A nanobody against a ribosome-associated protein: design review

The target is an HPF/RaiA family ribosome-associated protein from Bacteroidota, and the binder is a nanobody; residues are numbered sequentially along each chain.

Target sequence: MKIQFNTDKTIIGDERHEDFFTSQIATELDRFQSHISRIEAHLSDENGKKKGIGDMRCLLEARIEGKQPIAVSFQANTMEQAVSGALEKLKASLNTIIGHMQNH

Starting nanobody sequence: QVQLQESGGGLVQAGGSLRLSCTTSGLKFRIYVMSWFRQAPGEEREFVGAIFGGRGSTDYADSVKGRFTISRDNAKNTFYLQMNSLKTEDTAVYYCAATSGLDYDDPDAYDYWGQGTQVTVSS

Co-folded model of the target and the binder:
Amino acid sequence: MKIQFNTDKTIIGDERHEDFFTSQIATELDRFQSHISRIEAHLSDENGKKKGIGDMRCLLEARIEGKQPIAVSFQANTMEQAVSGALEKLKASLNTIIGHMQNH
Amino acid sequence: QVQLQESGGGLVQAGGSLRLSCTTSGLKFRIYVMSWFRQAPGEEREFVGAIFGGRGSTDYADSVKGRFTISRDNAKNTFYLQMNSLKTEDTAVYYCAATSGLDYDDPDAYDYWGQGTQVTVSS
């Protein structure tokens, strides 16, 4: 499973942010790793010019072997919450898809 | 339950070296940022450095860059602080800590702390 993590230019990100979030994604999706060829993650600031409430959005796209890609997104106040929320949505979709395959 | 325990503190002469260990249990390094903080008498806890759980990216306070190095041994559930070229101003109680967030230089962001180990640097 290959993981690509990207941020838009309005977010201060560095190698440590990529290290942190790539590890989170890999750990949370480990049990699906035999079914997923690639995860693309995009983190963006929906309110980059506004002060006050930060609107972070995480978009996750999973490329599943033999299936159409799944894409989910989640918006939250922090980068951590946006990634965690998107991961929960993706895991729910993957549980359904993988569960149907294994339950005959 | 998560537990952290520091060891390796002691008395050392200025210019000397010391290695601290933080042994952990109940914690998966991969999803945490592991850090060292220090506290001198009458001061607030000061960030020393951090190591990320994934690829092992590190960050250090300016006051220790080039003298201190953080490393880890996943097989032993242990991470280390190698302190070289020690100065009297490095005298403090050293704490290891873990967080699952990105505010790793803020002590208020940490959920798990060790008990501390005393490092004393004599002139």

Every structure described here, and every change in binding, comes from computational modelling of the interface; nothing was measured in a laboratory.

The first variant carried one substitution, Leu102 to His, in the third binding loop (CDR3). Leu102 lay against the target's His17, Phe20, Phe21 and Glu80, and its backbone hydrogen-bonded to Glu80. The variant came out far behind the starting design in the prediction, so Leu102 stayed. The model gave no reliable placement for His102. A likely reason is that histidine is more polar than leucine and suits the two phenylalanines less well.

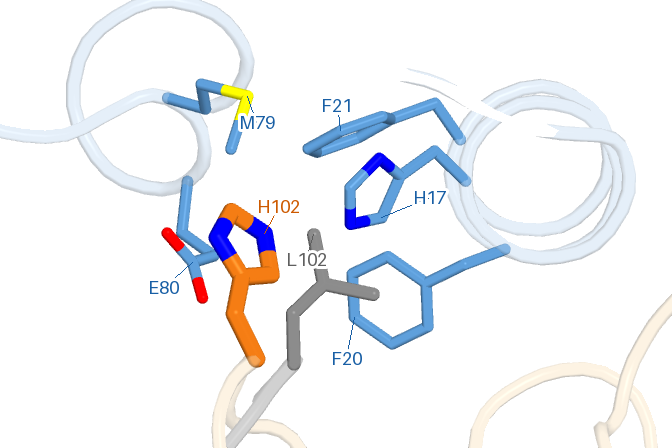
Leu102 to His laid onto the earlier design's pose, with the old side chain in gray, the new one in orange and the target's His17, Phe20, Phe21, Met79 and Glu80 in blue. The close-ups each come from a single predicted structure, whose polar contacts are dashed; the text counts only contacts that most of the models share.

The next variant paired Arg30 to His in CDR1 with Arg55 to Tyr in CDR2. Arg30 only grazed the target's Ser23 and Thr27, while Arg55 lay against Asp19 and hydrogen-bonded to it through its backbone. The pair was predicted to bind worse, and neither substitution was kept. Neither new residue was placed with confidence. Tyrosine lacks the positive charge that arginine holds near Asp19, which may have contributed, but the two effects cannot be separated.

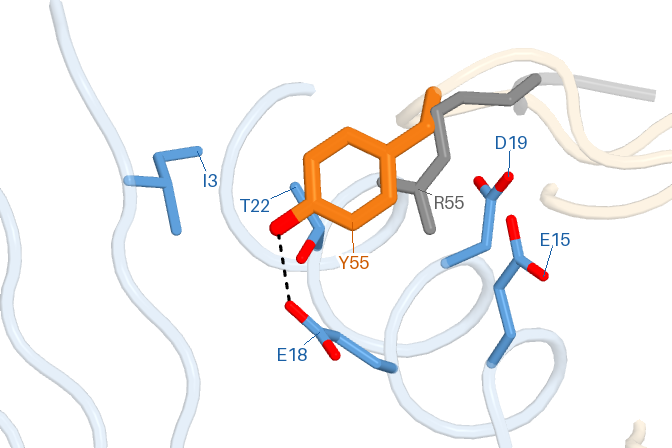
Arg55 to Tyr beside the target's Ile3, Glu15, Glu18, Asp19 and Thr22.

Phe52 to Ala, in CDR2, was tested alone. Phe52 rested against the target's Arg16, Asp19 and Phe20. Predicted affinity fell, and the phenylalanine was retained. The position of Ala52 was uncertain, but alanine is much smaller and has no aromatic ring, so lost contact surface is the probable cause.

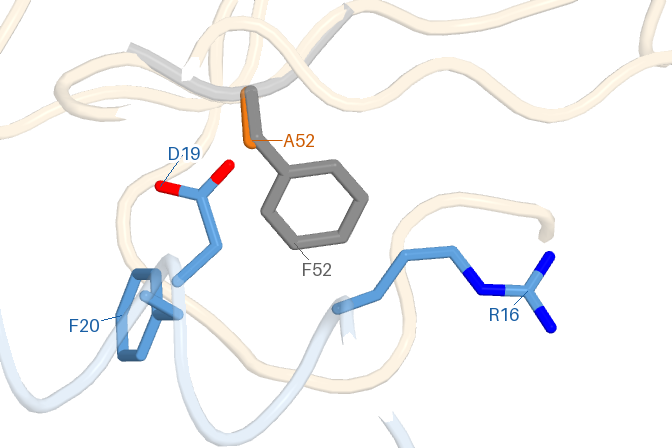
Phe52 to Ala laid onto the earlier design's pose, with the target's Arg16, Asp19 and Phe20.

Another variant combined Val33 to Ile in CDR1 with Tyr104 to Trp in CDR3. Val33 touched the target's Phe20, and Tyr104 just brushed Arg16. Together they were predicted to improve binding, and both entered the working design. Ile33 kept the contact with Phe20, while Trp104 lay against Arg16 and His17. Elsewhere, Ile31 reached Gln24, the backbones of Arg30 and Gly53 formed hydrogen bonds to Ser23 and Asp19 respectively, and Phe52 left Phe20. The larger side chains probably offered more surface, though the gain cannot be divided between them.

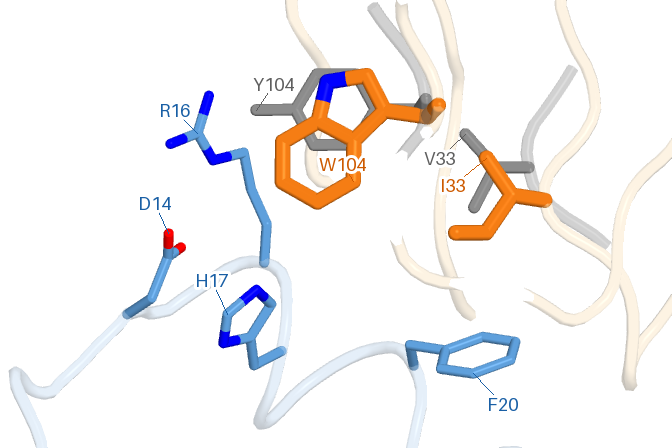
Tyr104 to Trp and Val33 to Ile, with the target's Asp14, Arg16, His17 and Phe20.

Arg55 to His followed as a single substitution. In the working design, Arg55 formed a salt bridge with the target's Glu18, lay against Glu18 and Asp19, and hydrogen-bonded to Asp19 through its backbone. This variant came out far behind, and Arg55 stayed. No dependable pose emerged for His55. Histidine is smaller and usually carries little positive charge near neutral pH, so a weakened pairing with Glu18 is a reasonable inference.

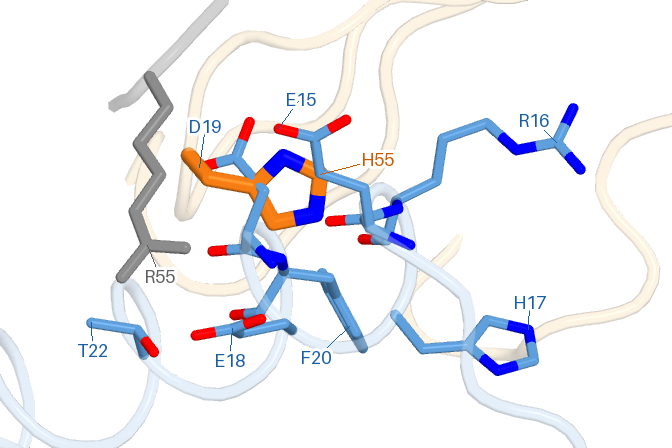
Arg55 to His laid onto the earlier design's pose, with the target's Glu15, Arg16, His17, Glu18, Asp19, Phe20 and Thr22.

Two substitutions came next, Ile31 to Arg in CDR1 and Trp104 to Asp in CDR3. Ile31 contacted the target's Gln24 and Thr27; Trp104 contacted Arg16 and His17. Predicted affinity fell sharply, and both original residues remained. The model could not place either replacement convincingly. Each exchanged a largely nonpolar side chain for a charged one, a plausible cost, but the variant does not show which mattered more.

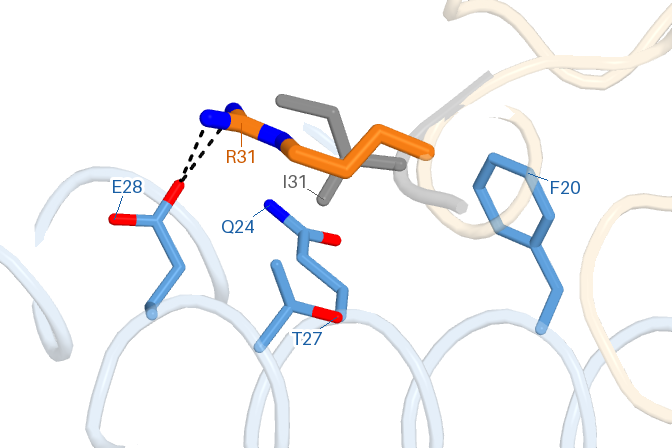
Ile31 to Arg near the target's Phe20, Gln24, Thr27 and Glu28.

Tyr32 to Glu in CDR1 was then joined to Arg55 to Gln in CDR2. Tyr32 had only marginal contact with the target's Phe20, whereas Arg55 held the Glu18 salt bridge and its contacts with Asp19. The variant was predicted to bind much worse, so neither change was adopted. Both new side chains lacked a trustworthy pose. Glutamine is uncharged and cannot replace the salt bridge, although Glu32 may also have done harm.

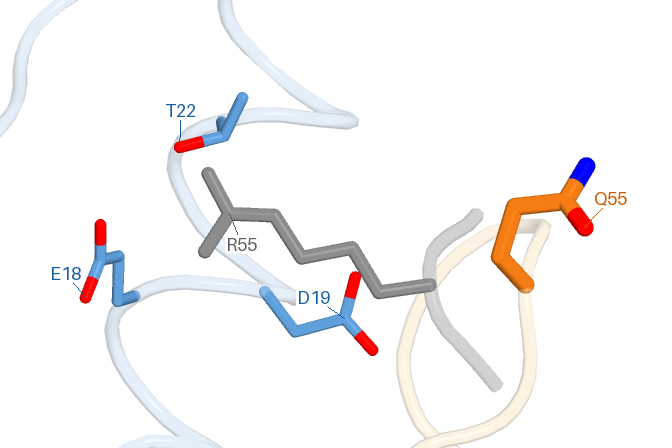
Arg55 to Gln laid onto the earlier design's pose, with the target's Glu18, Asp19 and Thr22.

Arg55 to Leu tested the same position alone. The arginine's links to the target's Glu18 and Asp19 were unchanged in the working design. Leucine was predicted to impair binding severely, and Arg55 was kept. Its placement was unresolved, but a nonpolar side chain cannot form a salt bridge, which probably explains much of the loss.

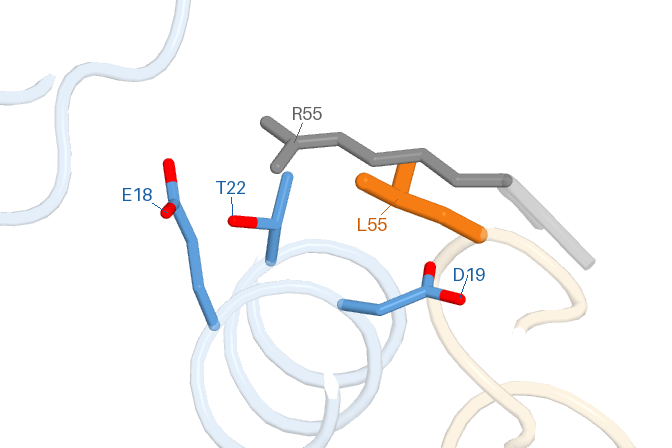
Arg55 to Leu laid onto the earlier design's pose, with the target's Glu18, Asp19 and Thr22.

Phe52 to Asn returned to the CDR2 phenylalanine, which by now lay against the target's Arg16 alone. The variant came out far behind in the prediction, and Phe52 stayed in place. Where Asn52 would sit remained unclear. Asparagine is smaller and polar, so it probably gave up useful aromatic surface, in keeping with the alanine result.

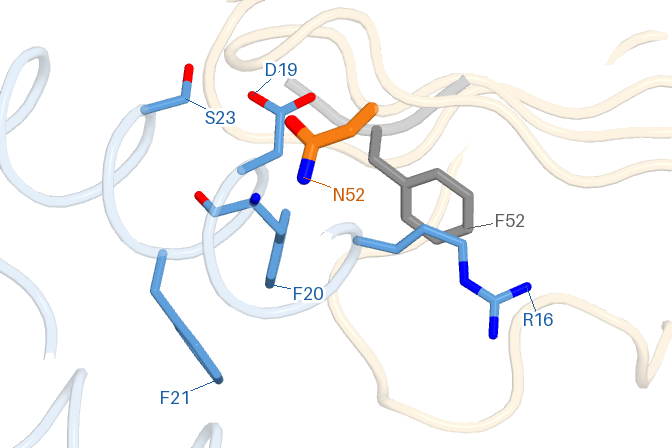
Phe52 to Asn laid onto the earlier design's pose, with the target's Arg16, Asp19, Phe20, Phe21 and Ser23.

At the CDR1 position that touched the target's Phe20, the substitution was Ile33 to Trp. It was predicted to bind worse, and Ile33 remained. Trp33 lay against Arg16 instead of Phe20. Phe52 moved off Arg16 and onto Asp19, Phe20 and Ser23, while Ile31 lost Gln24 and Gly53 lost its backbone hydrogen bond to Asp19. Tryptophan's bulk may have forced this rearrangement.

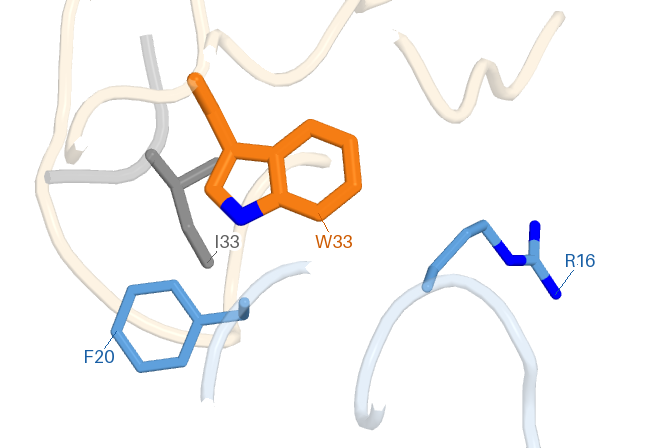
Ile33 to Trp, with the target's Arg16 and Phe20.

Ser57 to Thr was a single substitution in CDR2. Ser57 contacted the target's Arg16 and Asp19 and hydrogen-bonded to Asp19 through both backbone and side chain. The variant was predicted to bind better, and Thr57 joined the working design. It preserved all those interactions and also touched Glu15. Threonine has one more methyl group than serine, and that small addition of surface is the likely source of the gain.

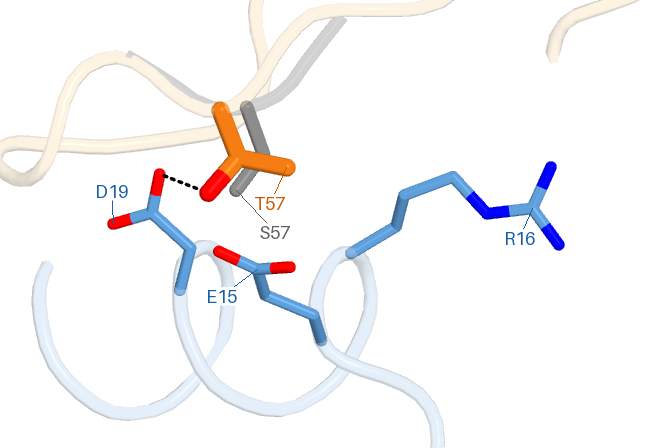
Ser57 to Thr beside the target's Glu15, Arg16 and Asp19.

The following variant changed Gly53 to Asn and Thr57 to Asn, both in CDR2. Gly53 gave a backbone hydrogen bond to the target's Asp19; Thr57 combined hydrogen bonds to Asp19 with contacts to Glu15, Arg16 and Asp19. Predicted affinity dropped heavily, and both were left as they had been. Neither asparagine had a confident pose. Asn53 adds a side chain where there was none, and Asn57 lacks threonine's methyl group; either could have contributed.

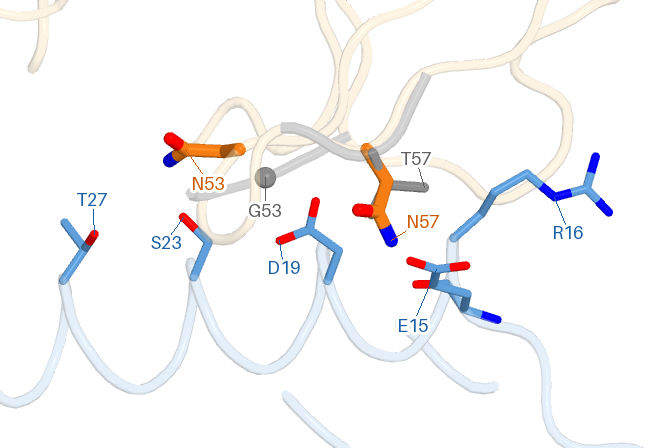
Thr57 to Asn and Gly53 to Asn laid onto the earlier design's pose, with the target's Glu15, Arg16, Asp19, Ser23 and Thr27.

Gly54 to Arg in CDR2 came together with Ser100 to Lys in CDR3. Gly54 hydrogen-bonded to the target's Asp19 through its backbone, and Ser100 made only slight contact with Phe20 and Glu80. The pair came out behind, and neither was carried forward. Arg54 kept the backbone bond and gained contacts with Ser23 and Ala26, while Lys100 touched no more than serine had. Phe52 regained Phe20, but Gly53 lost its hydrogen bond and Arg55 lost Glu18, including the salt bridge. Those losses may outweigh the new contacts.

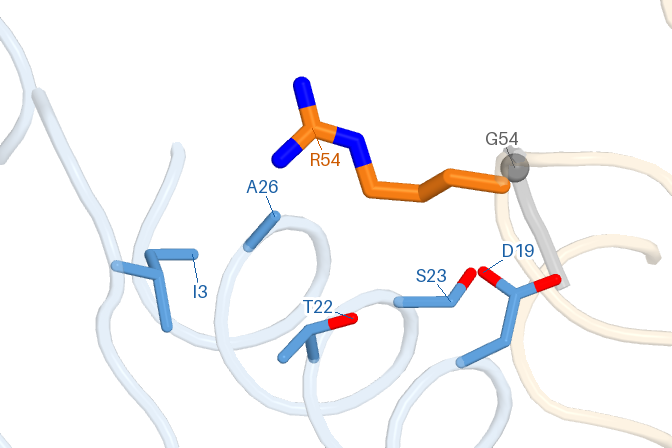
Gly54 to Arg, with the target's Ile3, Asp19, Thr22, Ser23 and Ala26.

Ile31 to Tyr and Thr57 to His formed another pair, spanning CDR1 and CDR2. Ile31 lay against the target's Gln24 and Thr27, and Thr57 held its contacts with Glu15, Arg16 and Asp19. The variant was predicted to bind far worse, leaving the working design unaltered. No firm placement was available for either residue. Both replacements are bulkier and may have fitted poorly, but their separate effects are unknown.

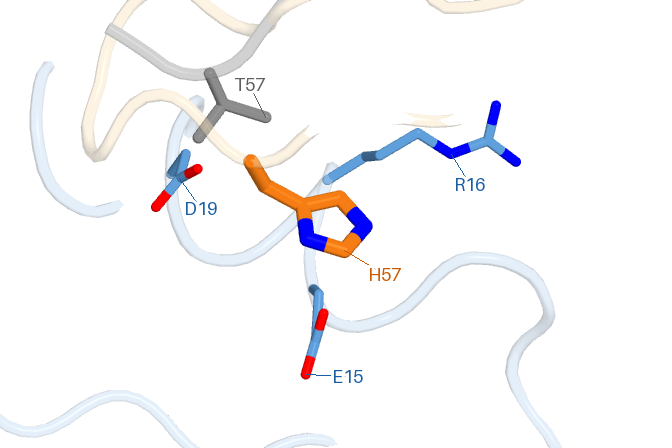
Thr57 to His near the target's Glu15, Arg16 and Asp19.

Next, Arg30 to Glu in CDR1 accompanied Leu102 to Gly in CDR3. Arg30 made a backbone hydrogen bond to the target's Ser23. Leu102 contacted His17, Phe20, Phe21, Met79 and Glu80 and also had its backbone hydrogen bond to Glu80. Binding was predicted to be greatly impaired, and both substitutions were dropped. The model was unsure of both new residues. Glycine removes leucine's nonpolar side chain, a likely loss here, though the reversed charge at position 30 may have added to it.

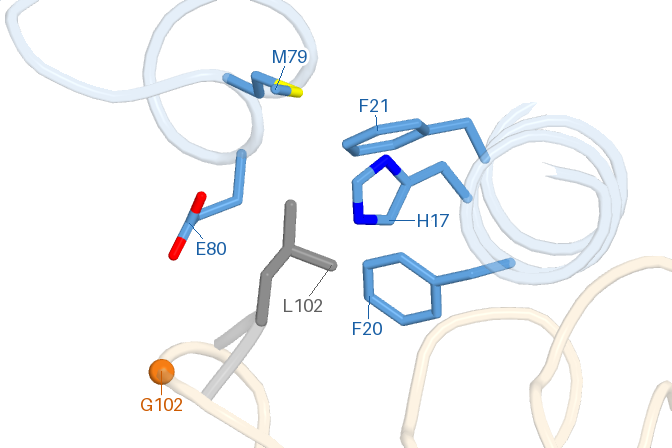
Leu102 to Gly laid onto the earlier design's pose, with the target's His17, Phe20, Phe21, Met79 and Glu80.

Thr57 to Lys was combined with Trp104 to Tyr, the residue found there in the starting design. Thr57 bonded to the target's Asp19 and touched Glu15 and Arg16; Trp104 lay against Arg16 and His17. The result fell far behind in the prediction, so Thr57 and Trp104 stayed. Their replacements could not be positioned reliably. Lysine puts a second positive charge near Arg16, and tyrosine is smaller than tryptophan; both are possible causes, and neither is isolated.

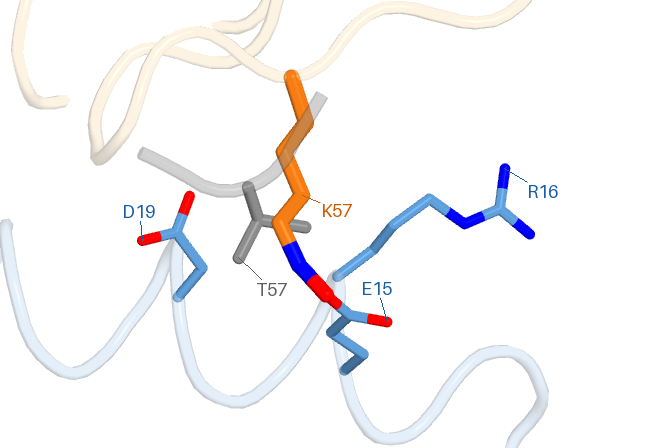
Thr57 to Lys, with the target's Glu15, Arg16 and Asp19.

Phe52 to Trp and Arg55 to Glu were introduced together in CDR2. Phe52 contacted the target's Arg16, while Arg55 paired with Glu18 and touched Asp19. Predicted affinity fell by a wide margin, and both original residues were kept. Neither pose could be trusted. Glu55 would bring negative charge towards Glu18 and Asp19, so repulsion is a likely factor. Whether Trp52 helped or hurt cannot be told.

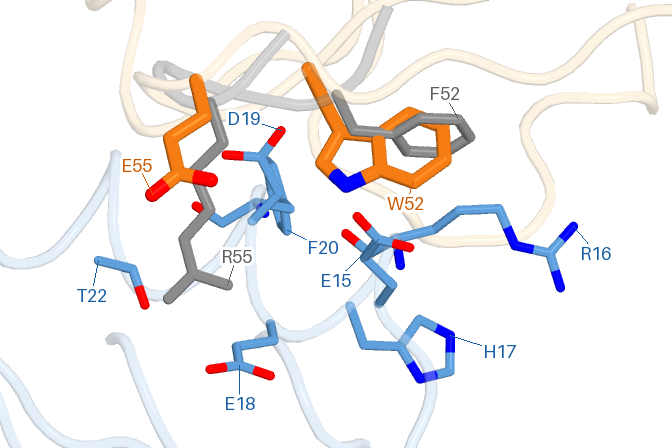
Arg55 to Glu and Phe52 to Trp laid onto the earlier design's pose, with the target's Glu15, Arg16, His17, Glu18, Asp19, Phe20 and Thr22.

In CDR1, Arg30 to Gly was paired with Ile31 to Leu. Arg30 reached the target's Ser23 through a backbone hydrogen bond, and Ile31 contacted Gln24 and Thr27. The variant came out ahead in the prediction, and both substitutions were carried forward. Gly30 formed a backbone-to-backbone hydrogen bond with Gln24, Leu31 added contact with Glu28, and Lys28 of the binder came to rest against Thr27. Leucine stays nonpolar but has a different shape from isoleucine, which may explain its extra reach. The two contributions remain unseparated.

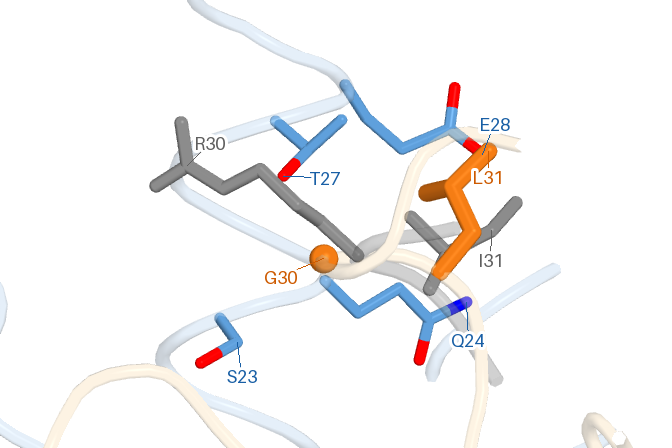
Ile31 to Leu and Arg30 to Gly, with the target's Ser23, Gln24, Thr27 and Glu28.

Gly53 to Lys was tested alone in CDR2, where Gly53 supplied a backbone hydrogen bond to the target's Asp19. It was predicted to bind far worse, and the glycine stayed. Lys53 had no settled pose. Its positive charge might seem suited to Asp19, so the long side chain itself may be the problem at this position.

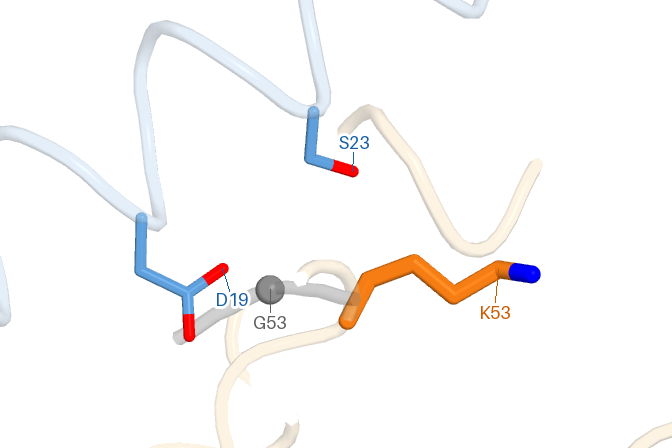
Gly53 to Lys beside the target's Asp19 and Ser23.

The best design overall was therefore the working design with Gly30, Leu31, Ile33, Thr57 and Trp104. It was predicted to bind far better than the starting nanobody, with a confidently modelled interface, though whether it binds in reality is unknown.

Final nanobody sequence: QVQLQESGGGLVQAGGSLRLSCTTSGLKFGLYIMSWFRQAPGEEREFVGAIFGGRGTTDYADSVKGRFTISRDNAKNTFYLQMNSLKTEDTAVYYCAATSGLDWDDPDAYDYWGQGTQVTVSS

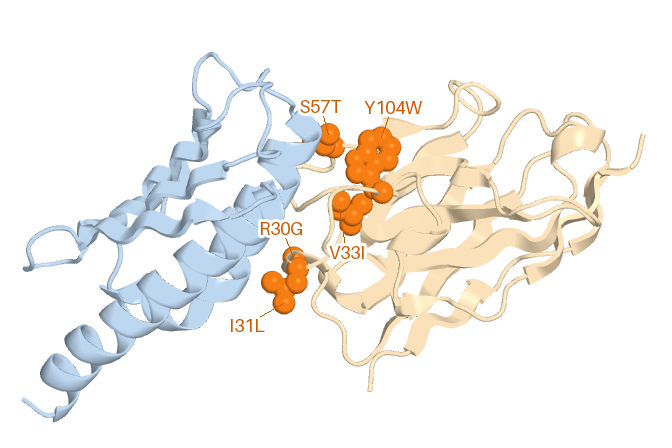
The whole final complex, with the target in pale blue, the binder in pale orange and the side chains that differ from the start as orange spheres.

For this target, the predictions favor a CDR2 built around Asp19. Arg55 should stay: every replacement tried there came out behind, and histidine and leucine did so alone. Its positive charge matches Glu18. Thr57 is favored over serine by a clean single comparison, while asparagine, histidine and lysine failed only in company. Phe52 is best left aromatic, since alanine and asparagine each lowered predicted affinity; tryptophan is unresolved. Gly53 should remain small, as lysine alone was strongly unfavorable. Gly54 is less certain because its arginine variant also changed Ser100. Asp59, never varied, forms a salt bridge with the target's Arg16 and is sensibly preserved.

Around the target's Phe20 and Phe21, the predictions favor a nonpolar residue at 102: histidine alone was very costly, and glycine also failed, though alongside another change. Position 33 suits a medium-sized nonpolar side chain, with tryptophan too disruptive. At 104, tryptophan against Arg16 and His17 looks useful, but every test there included a second substitution. The same caution applies to Gly30 and Leu31, which succeeded together beside Gln24, Thr27 and Glu28. The main things to avoid are losing the positive charge at 55, trimming the side chain at 52, adding a long one at 53, and placing a polar residue at 102.